# Substitutions in a minibinder against a UPF0102 protein

The starting design is a helical minibinder of 75 residues that lays its third helix against its target, the UPF0102 protein SAMN05421630_102409 from Actinomycetota. All structures here are computer models, and the effects on binding are predicted from them rather than measured.

Target sequence: MAPQRGKTGDPRKALGRRGEELAAEHLREQGLVILSRNWRCGEGELDIVATDRKRLIVCEVKTRSGEGYGTPAESVTDDKAARIRRLATRWLIEFKVAWCPVRFDVVAVECVAEEKPRIRHFRGAF

Starting design: MESIEELARKFKEADRKTKEALERGDAEGVKKYHKEAEEAYAKLAKNYPGKEETIPAAFDLIMVIVKVREFFAAQ

Modelled complex:
């Protein structure tokens, strides 16, 4: 049923989905197990939640379609970082995890036409 | 109270049985063994927080929780 694809509209949304798939694949190649993707609890969304069985790794995915030298790929605003930390706490409560170390990563995905995607993984970015 | 080694063994066995029940589509087995795994983990978390046996059990449980939710969502 490949033709059932409706128009998704925004090309940036399609780019974001592709970048997230690439990020998930990268995390698996690093030996991480993906626990959740696009997890929502009404207060927001976590892009990828993963683990190395020693800690929870909450990964924010940033995707762009090329160029853009100097943009801090690993940066997350203080407000967004605070929100992601609250969401991670909500995630732990939902899955009944009493305690575990948590690390917050950024995976930057650059999708440039005619080239392989480039991935930069910033462990502990925030 | 039960030792950390006994609780870890109970958790690992219940977790394994949950996975086996998932593979064979045994909904009653999934409910039963997953509850047993949750109970063993709860005791580990209460009595042995932060220990090297408890942290991996938490993540093993979470990984199975995801599969259990997917299993019943497909019902």

The binder's Phe59 lies against Leu35, Thr51, Arg53, Arg55 and Leu56 of the target, where strands meet a basic loop. One helical turn along, Ile62 fits against a hydrophobic patch made of target Leu35, Trp91, Phe95 and Val97. Around them, binder Ile55 touches target Lys54, Met63 rests on target Val33 and Leu35, and Asp60 forms a salt bridge with target Arg53. Each variant is made from the running best, initially this design, and compared with it.

## Phenylalanine 59 to tyrosine and methionine 63 to tyrosine

This pair of substitutions is predicted to diminish binding. The variant cannot be placed reliably on the target, so its new contacts are unknown. Tyrosine adds a hydroxyl to the closely surrounded ring at 59 and replaces a flexible chain at 63 with a rigid ring. Crowding at either position is plausible, and the starting design remains the running best.

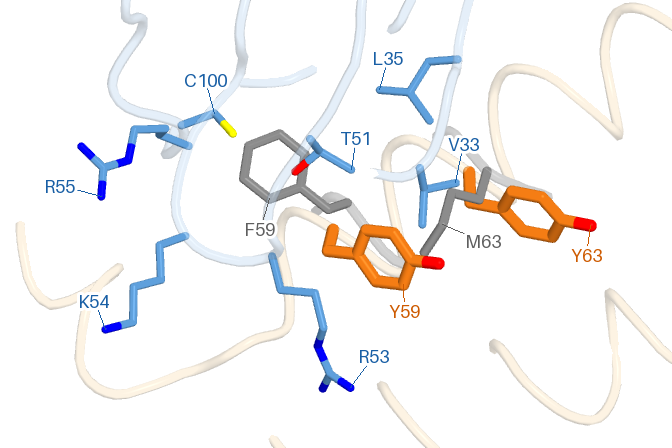
Tyrosines at 59 and 63 are shown near target Val33, Leu35, Thr51 and Arg53, with old side chains gray, new ones orange and target residues blue. Dashes in these pictures mark polar contacts in a single prediction; the discussion ignores those that don't recur across predictions.

## Phenylalanine 59 to serine and valine 66 to tryptophan

Predicted binding diminishes with this variant, which is set aside. No dependable bound arrangement emerges. Serine is probably too small and polar to replace the packing of Phe59, while tryptophan adds considerable bulk where Val66 only grazes target Leu35. Either change could be responsible.

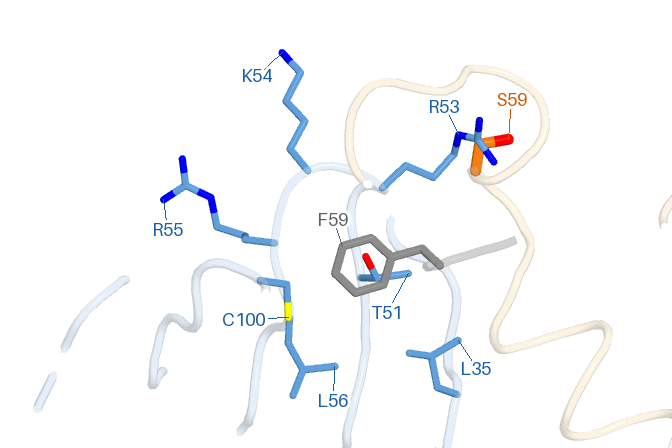
Phenylalanine 59 to serine is shown with the variant laid onto the earlier design's pose, near target Leu35, Thr51, Arg53 and Leu56.

## Methionine 63 to isoleucine and valine 64 to leucine

Together these substitutions are predicted to boost binding, and the variant becomes the running best. Ile63 keeps methionine's contact with target Val33 but gives up Leu35, and position 64 has no lasting contact before or after. The contacts therefore do not explain the gain. Isoleucine has less flexibility to lose on binding than methionine, and leucine favors a helix more than valine does, so either might contribute.

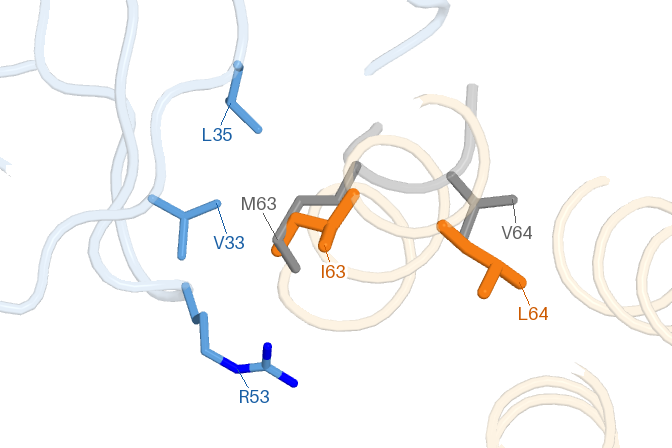
Methionine 63 to isoleucine and valine 64 to leucine are shown with target Val33, Leu35 and Arg53.

## Aspartate 60 to tyrosine

Tyrosine here is predicted to diminish binding, so Asp60 stays. The aspartate pairs its negative charge with target Arg53, a salt bridge that neutral tyrosine cannot make. Lost charge attraction or added bulk may be the cause, though the variant's placement is too uncertain to tell.

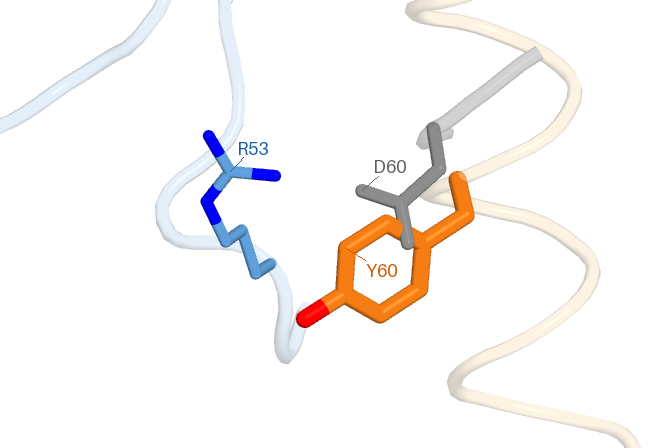
Aspartate 60 to tyrosine is shown beside target Arg53.

## Glycine 50 to phenylalanine

This substitution leaves predicted binding essentially unchanged. Gly50 sits in a binder loop with no steady hold on the target, whereas phenylalanine reaches target Trp99. The aromatic contact may be too peripheral to matter, or it may be offset by the loss of glycine's backbone freedom. An extra contact is not necessarily an advantage, and the running best keeps glycine.

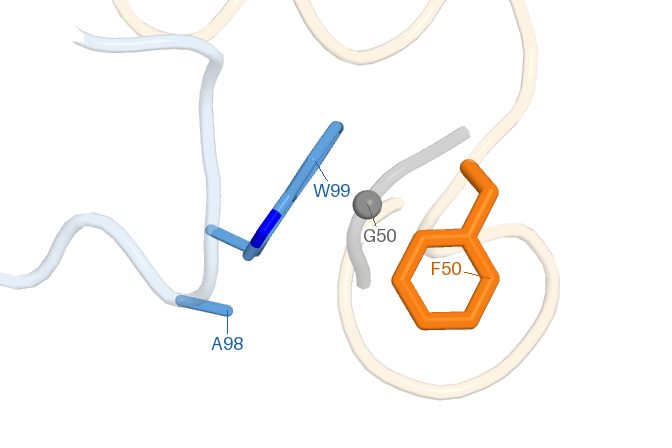
Glycine 50 to phenylalanine is shown with target Ala98 and Trp99.

## Phenylalanine 59 to isoleucine

Isoleucine at 59 is predicted to boost binding greatly and is carried forward. In the running best, the phenylalanine ring touches target Leu35, Thr51, Arg53, Arg55, Leu56 and Cys100. Isoleucine covers a narrower area, comprising Thr51, Arg53, Lys54 and Arg55.

The rest of the interface shifts as well. Binder Tyr41 gains target Val97, and Ile55 gains target Trp99 and Pro101, while Asp60 loses its salt bridge and Ile63 leaves target Val33. A reasonable inference is that a smaller side chain that is still hydrophobic lets the binder settle toward the target loop carrying Val97 and Trp99, a gain that outweighs the lost contacts.

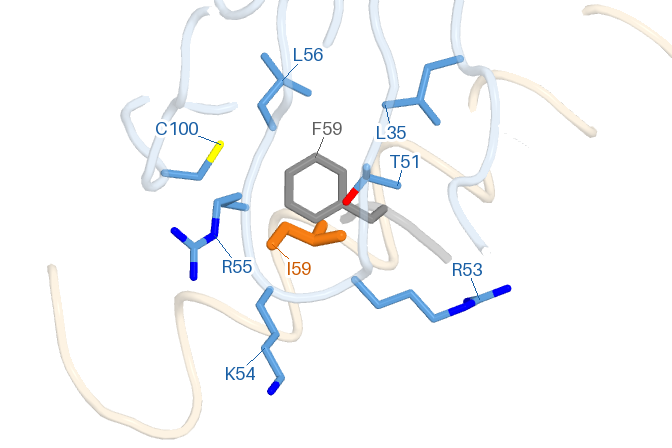
Phenylalanine 59 to isoleucine is shown among target Leu35, Thr51, Arg53, Lys54, Arg55, Leu56 and Cys100.

## Glutamate 38 to glutamine and isoleucine 63 to asparagine

The prediction for this pair is sharply diminished binding, and neither substitution is kept. Glu38, on the binder's second helix, lies against target Lys96 and forms a salt bridge with it, while Ile63 now rests on target Thr51 and Arg53. Glutamine removes the charge, and asparagine puts a polar amide in place of a hydrocarbon. Both could hurt, but the variant has no trustworthy bound model in which to examine them.

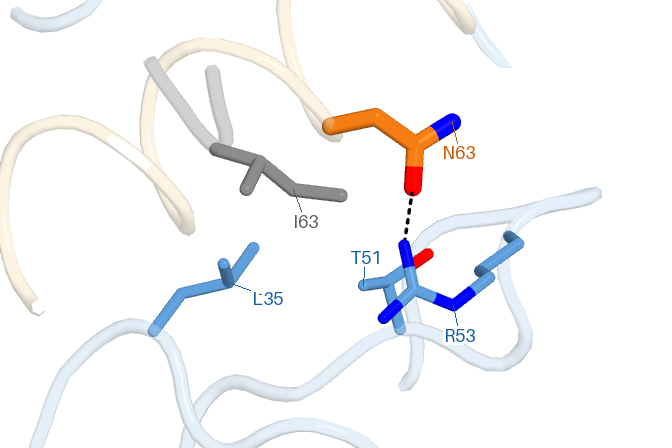
Isoleucine 63 to asparagine is shown with target Leu35, Thr51 and Arg53.

## Methionine 1 to proline

Proline at the binder's amino terminus is predicted to boost binding and joins the running best. Neither methionine nor proline makes lasting contact with the target. Elsewhere, binder Ile59 loses touch with target Lys54, and Val66 with target Phe95. These contacts offer no explanation for the improvement.

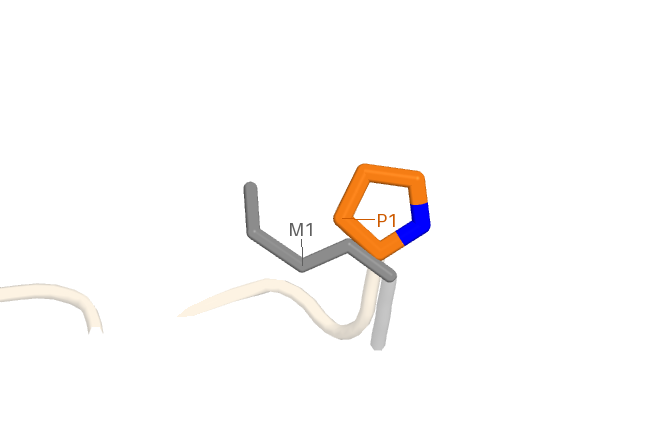
Methionine 1 to proline is shown with no target residue near enough to draw.

## Lysine 51 to leucine and alanine 58 to isoleucine

This variant is predicted to diminish binding severely and is dropped. Lys51 only brushes target Trp99, and leucine makes no steady contact. Ile58 retains alanine's contact with target Val97 and adds Cys100.

Elsewhere, the binder regains the Asp60 salt bridge to target Arg53 and the Val66 contact with target Phe95. However, Glu38 loses both its packing and its salt bridge with target Lys96, and Tyr41 loses a hydrogen bond to the backbone of target Ala98. Extra bulk at 58 may push the second helix away from this loop, although the pair does not isolate that effect.

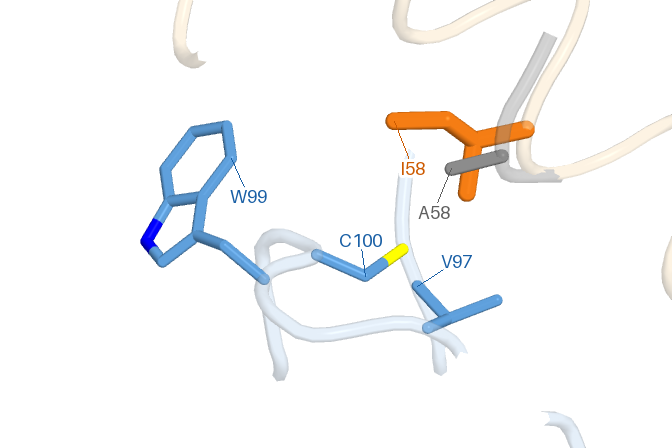
Alanine 58 to isoleucine is shown against target Val97, Trp99 and Cys100.

## Isoleucine 62 to leucine and isoleucine 65 to threonine

A boost in binding is predicted, and both substitutions are carried forward. Leu62 keeps the contacts with target Leu35, Trp91, Phe95 and Val97 and also reaches Leu92. Thr65 stays on target Phe95 but no longer touches Lys96, and binder Ile59 recovers target Lys54.

Leucine has the same volume as isoleucine but branches farther from the backbone, which may fit the hydrophobic patch better. Threonine may suit the patch's edge by being smaller and more polar. The credit belongs to the pair, since neither is tested alone.

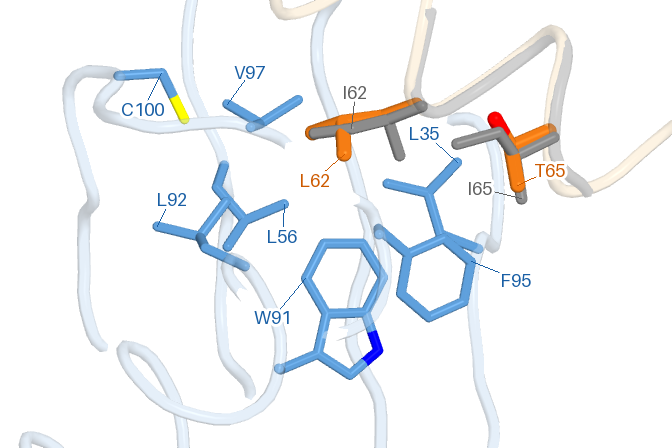
Isoleucine 62 to leucine and isoleucine 65 to threonine are shown with target Leu35, Trp91, Leu92, Phe95 and Val97.

## Tyrosine 41 to glutamine

Glutamine is predicted to diminish binding, so the tyrosine is retained. Tyr41 both lies against target Val97 and hydrogen-bonds to the backbone of Ala98, whereas glutamine merely skims Lys96 and Val97. The Glu38 salt bridge also disappears, as do the contacts of binder Ala58 with target Val97 and binder Leu62 with target Leu35. These wider losses suggest that tyrosine, a rigid ring with a polar tip, helps set the position of the whole binder.

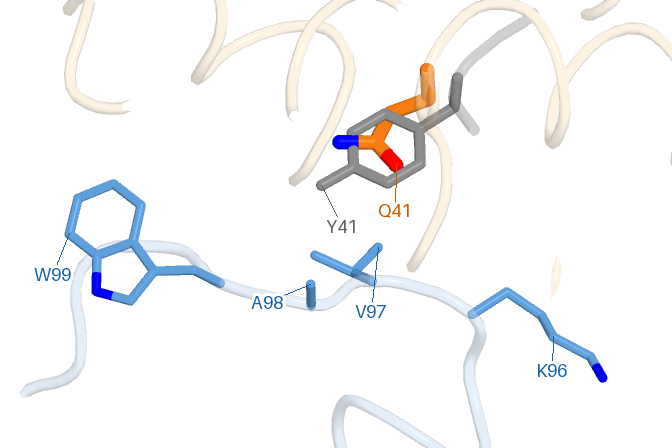
Tyrosine 41 to glutamine is shown beside target Lys96, Val97, Ala98 and Trp99.

## Isoleucine 59 to valine

Predicted binding is about the same with valine, and the running best keeps isoleucine. Shorter by one carbon, valine holds target Thr51 and Arg53 but lets go of Lys54, Arg55 and Cys100. Binder Ile63 picks up target Arg53, while Ala58 loses target Val97. A compact, branched hydrophobic side chain seems to matter more here than the full reach of isoleucine.

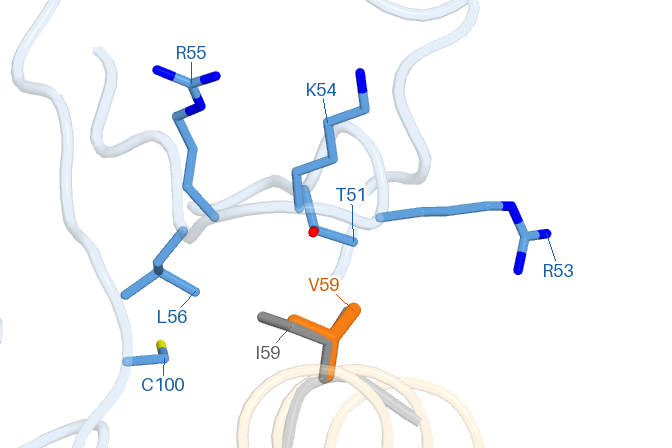
Isoleucine 59 to valine is shown with target Thr51, Arg53, Lys54, Arg55 and Cys100.

## Isoleucine 59 to tyrosine and isoleucine 63 to lysine

These substitutions are predicted to diminish binding greatly and are not adopted. Both isoleucines touch target Thr51, with Ile59 extending along the basic loop, but their replacements cannot be located with confidence. Tyrosine restores aromatic bulk where smaller hydrophobic residues have fared better. Lysine brings a positive charge near target Arg53, Lys54 and Arg55, so repulsion may add to the crowding.

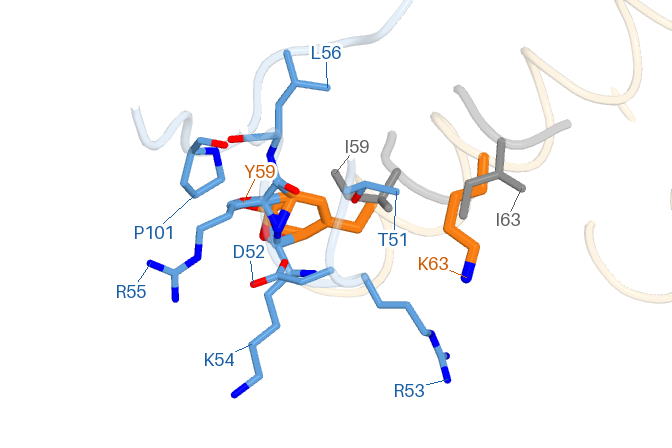
Isoleucine 59 to tyrosine and isoleucine 63 to lysine are shown with target Thr51 through Leu56 and Pro101.

## Leucine 62 to phenylalanine and arginine 69 to valine

Binding is predicted to diminish steeply, leaving the running best as it is. Leu62 occupies the hydrophobic patch, and Arg69 lies along target Glu94 and Phe95, forming a salt bridge with the glutamate. Phenylalanine may be too large for the patch, and valine has neither the reach nor the charge of arginine. The variant finds no convincing position on the target, and the two effects cannot be separated.

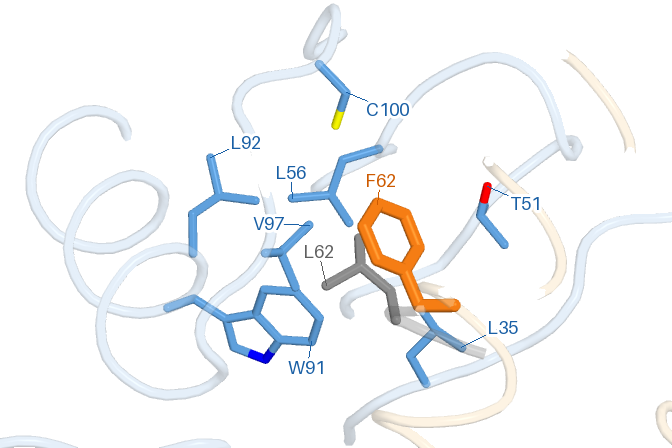
Leucine 62 to phenylalanine is shown among target Leu35, Leu56, Trp91, Leu92 and Val97.

## Isoleucine 63 to valine

No appreciable change in binding is predicted, and Ile63 stays. Isoleucine rests on target Thr51, whereas valine makes only glancing contact with Leu35 and Thr51. Close packing at this position apparently contributes little, at least when the replacement is also small and nonpolar.

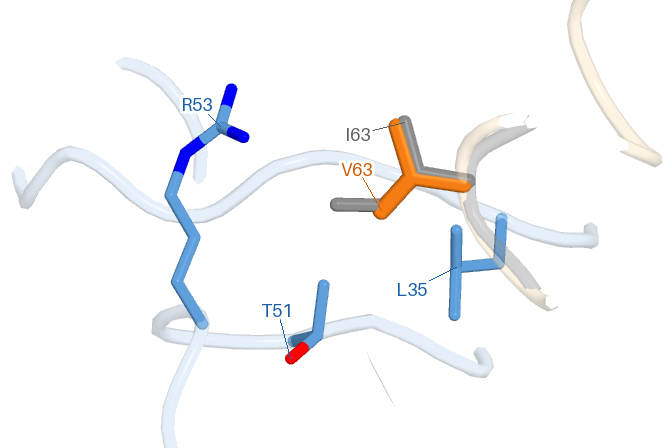
Isoleucine 63 to valine is shown near target Leu35, Thr51 and Arg53.

## Leucine 62 to methionine and valine 66 to asparagine

This combination is predicted to diminish binding strongly and is discarded. In the running best, Leu62 and Val66 both cover target Leu35, but how the variant would sit is unresolved. Methionine is hydrophobic yet more flexible than leucine, and asparagine is polar and poorly suited to a helix. Either could loosen the cover over the patch.

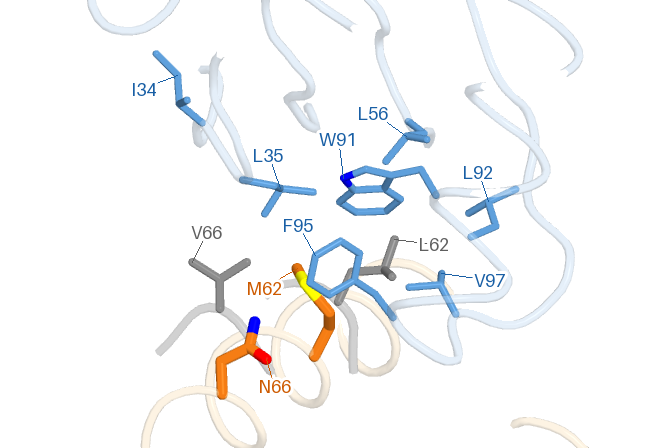
Leucine 62 to methionine and valine 66 to asparagine are shown with target Ile34, Leu35, Trp91, Leu92 and Phe95.

## Alanine 58 to leucine

Leucine at 58 is predicted to diminish binding by a wide margin, so alanine remains. Like isoleucine before it, leucine touches target Cys100 as well as Val97. Binder Ile63 regains target Val33, but Glu38 loses its salt bridge to target Lys96, and Tyr41 loses both its packing on target Val97 and its hydrogen bond to Ala98. Because this substitution is made alone, it supports the inference that bulk at 58 wedges the second helix away from the target.

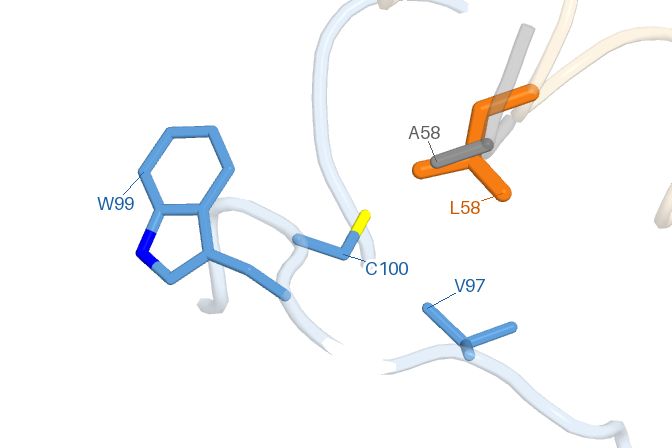
Alanine 58 to leucine is shown against target Val97, Trp99 and Cys100.

## The final design

The best design overall carries methionine 1 to proline, phenylalanine 59 to isoleucine, isoleucine 62 to leucine, methionine 63 to isoleucine, valine 64 to leucine and isoleucine 65 to threonine. Together they are predicted to boost binding greatly over the start, and the interface is modelled with confidence.

Final design: PESIEELARKFKEADRKTKEALERGDAEGVKKYHKEAEEAYAKLAKNYPGKEETIPAAIDLLILTVKVREFFAAQ

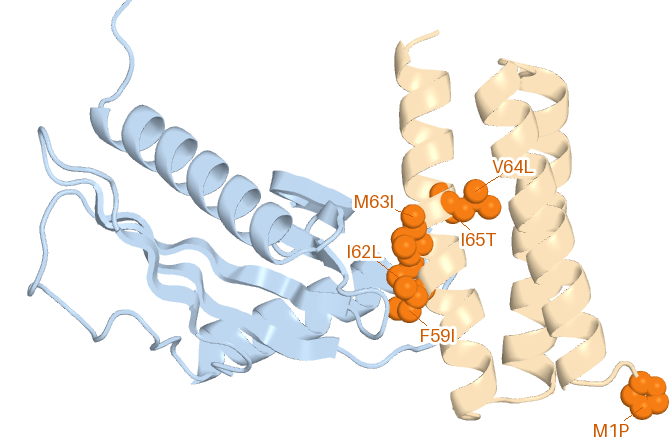
The final complex is shown with the target pale blue, the binder pale orange and the side chains that differ from the start as orange spheres.

## What this target wants from a binder

The predictions favor a third helix with branched aliphatic side chains at the center of the interface. Position 59 does best with isoleucine or valine against target Thr51 and Arg53. The best design places leucine at 62, in the patch formed by target Leu35, Trp91, Leu92, Phe95 and Val97, with Thr65 and Val66 alongside. Position 63 accepts isoleucine or valine, and Ile55 covers target Trp99 and Pro101.

Around this core, the models favor Tyr41 against target Val97 and Ala98, with a small alanine at 58 apparently leaving room for that approach. Complementary charges complete the site, binder Glu38 with target Lys96 and binder Arg69 with target Glu94, though neither is tested alone.

The predictions argue most directly against bulk at 58, an aromatic ring at 59 and glutamine in place of Tyr41. Tyrosine at 60 is also disfavored, at least while Asp60 bridges to the target. Paired substitutions give weaker grounds for avoiding serine at 59, phenylalanine or methionine at 62, tyrosine, asparagine or lysine at 63, and tryptophan or asparagine at 66. On this surface, side chains that let both helices sit against the target are favored over larger ones that add only local contacts.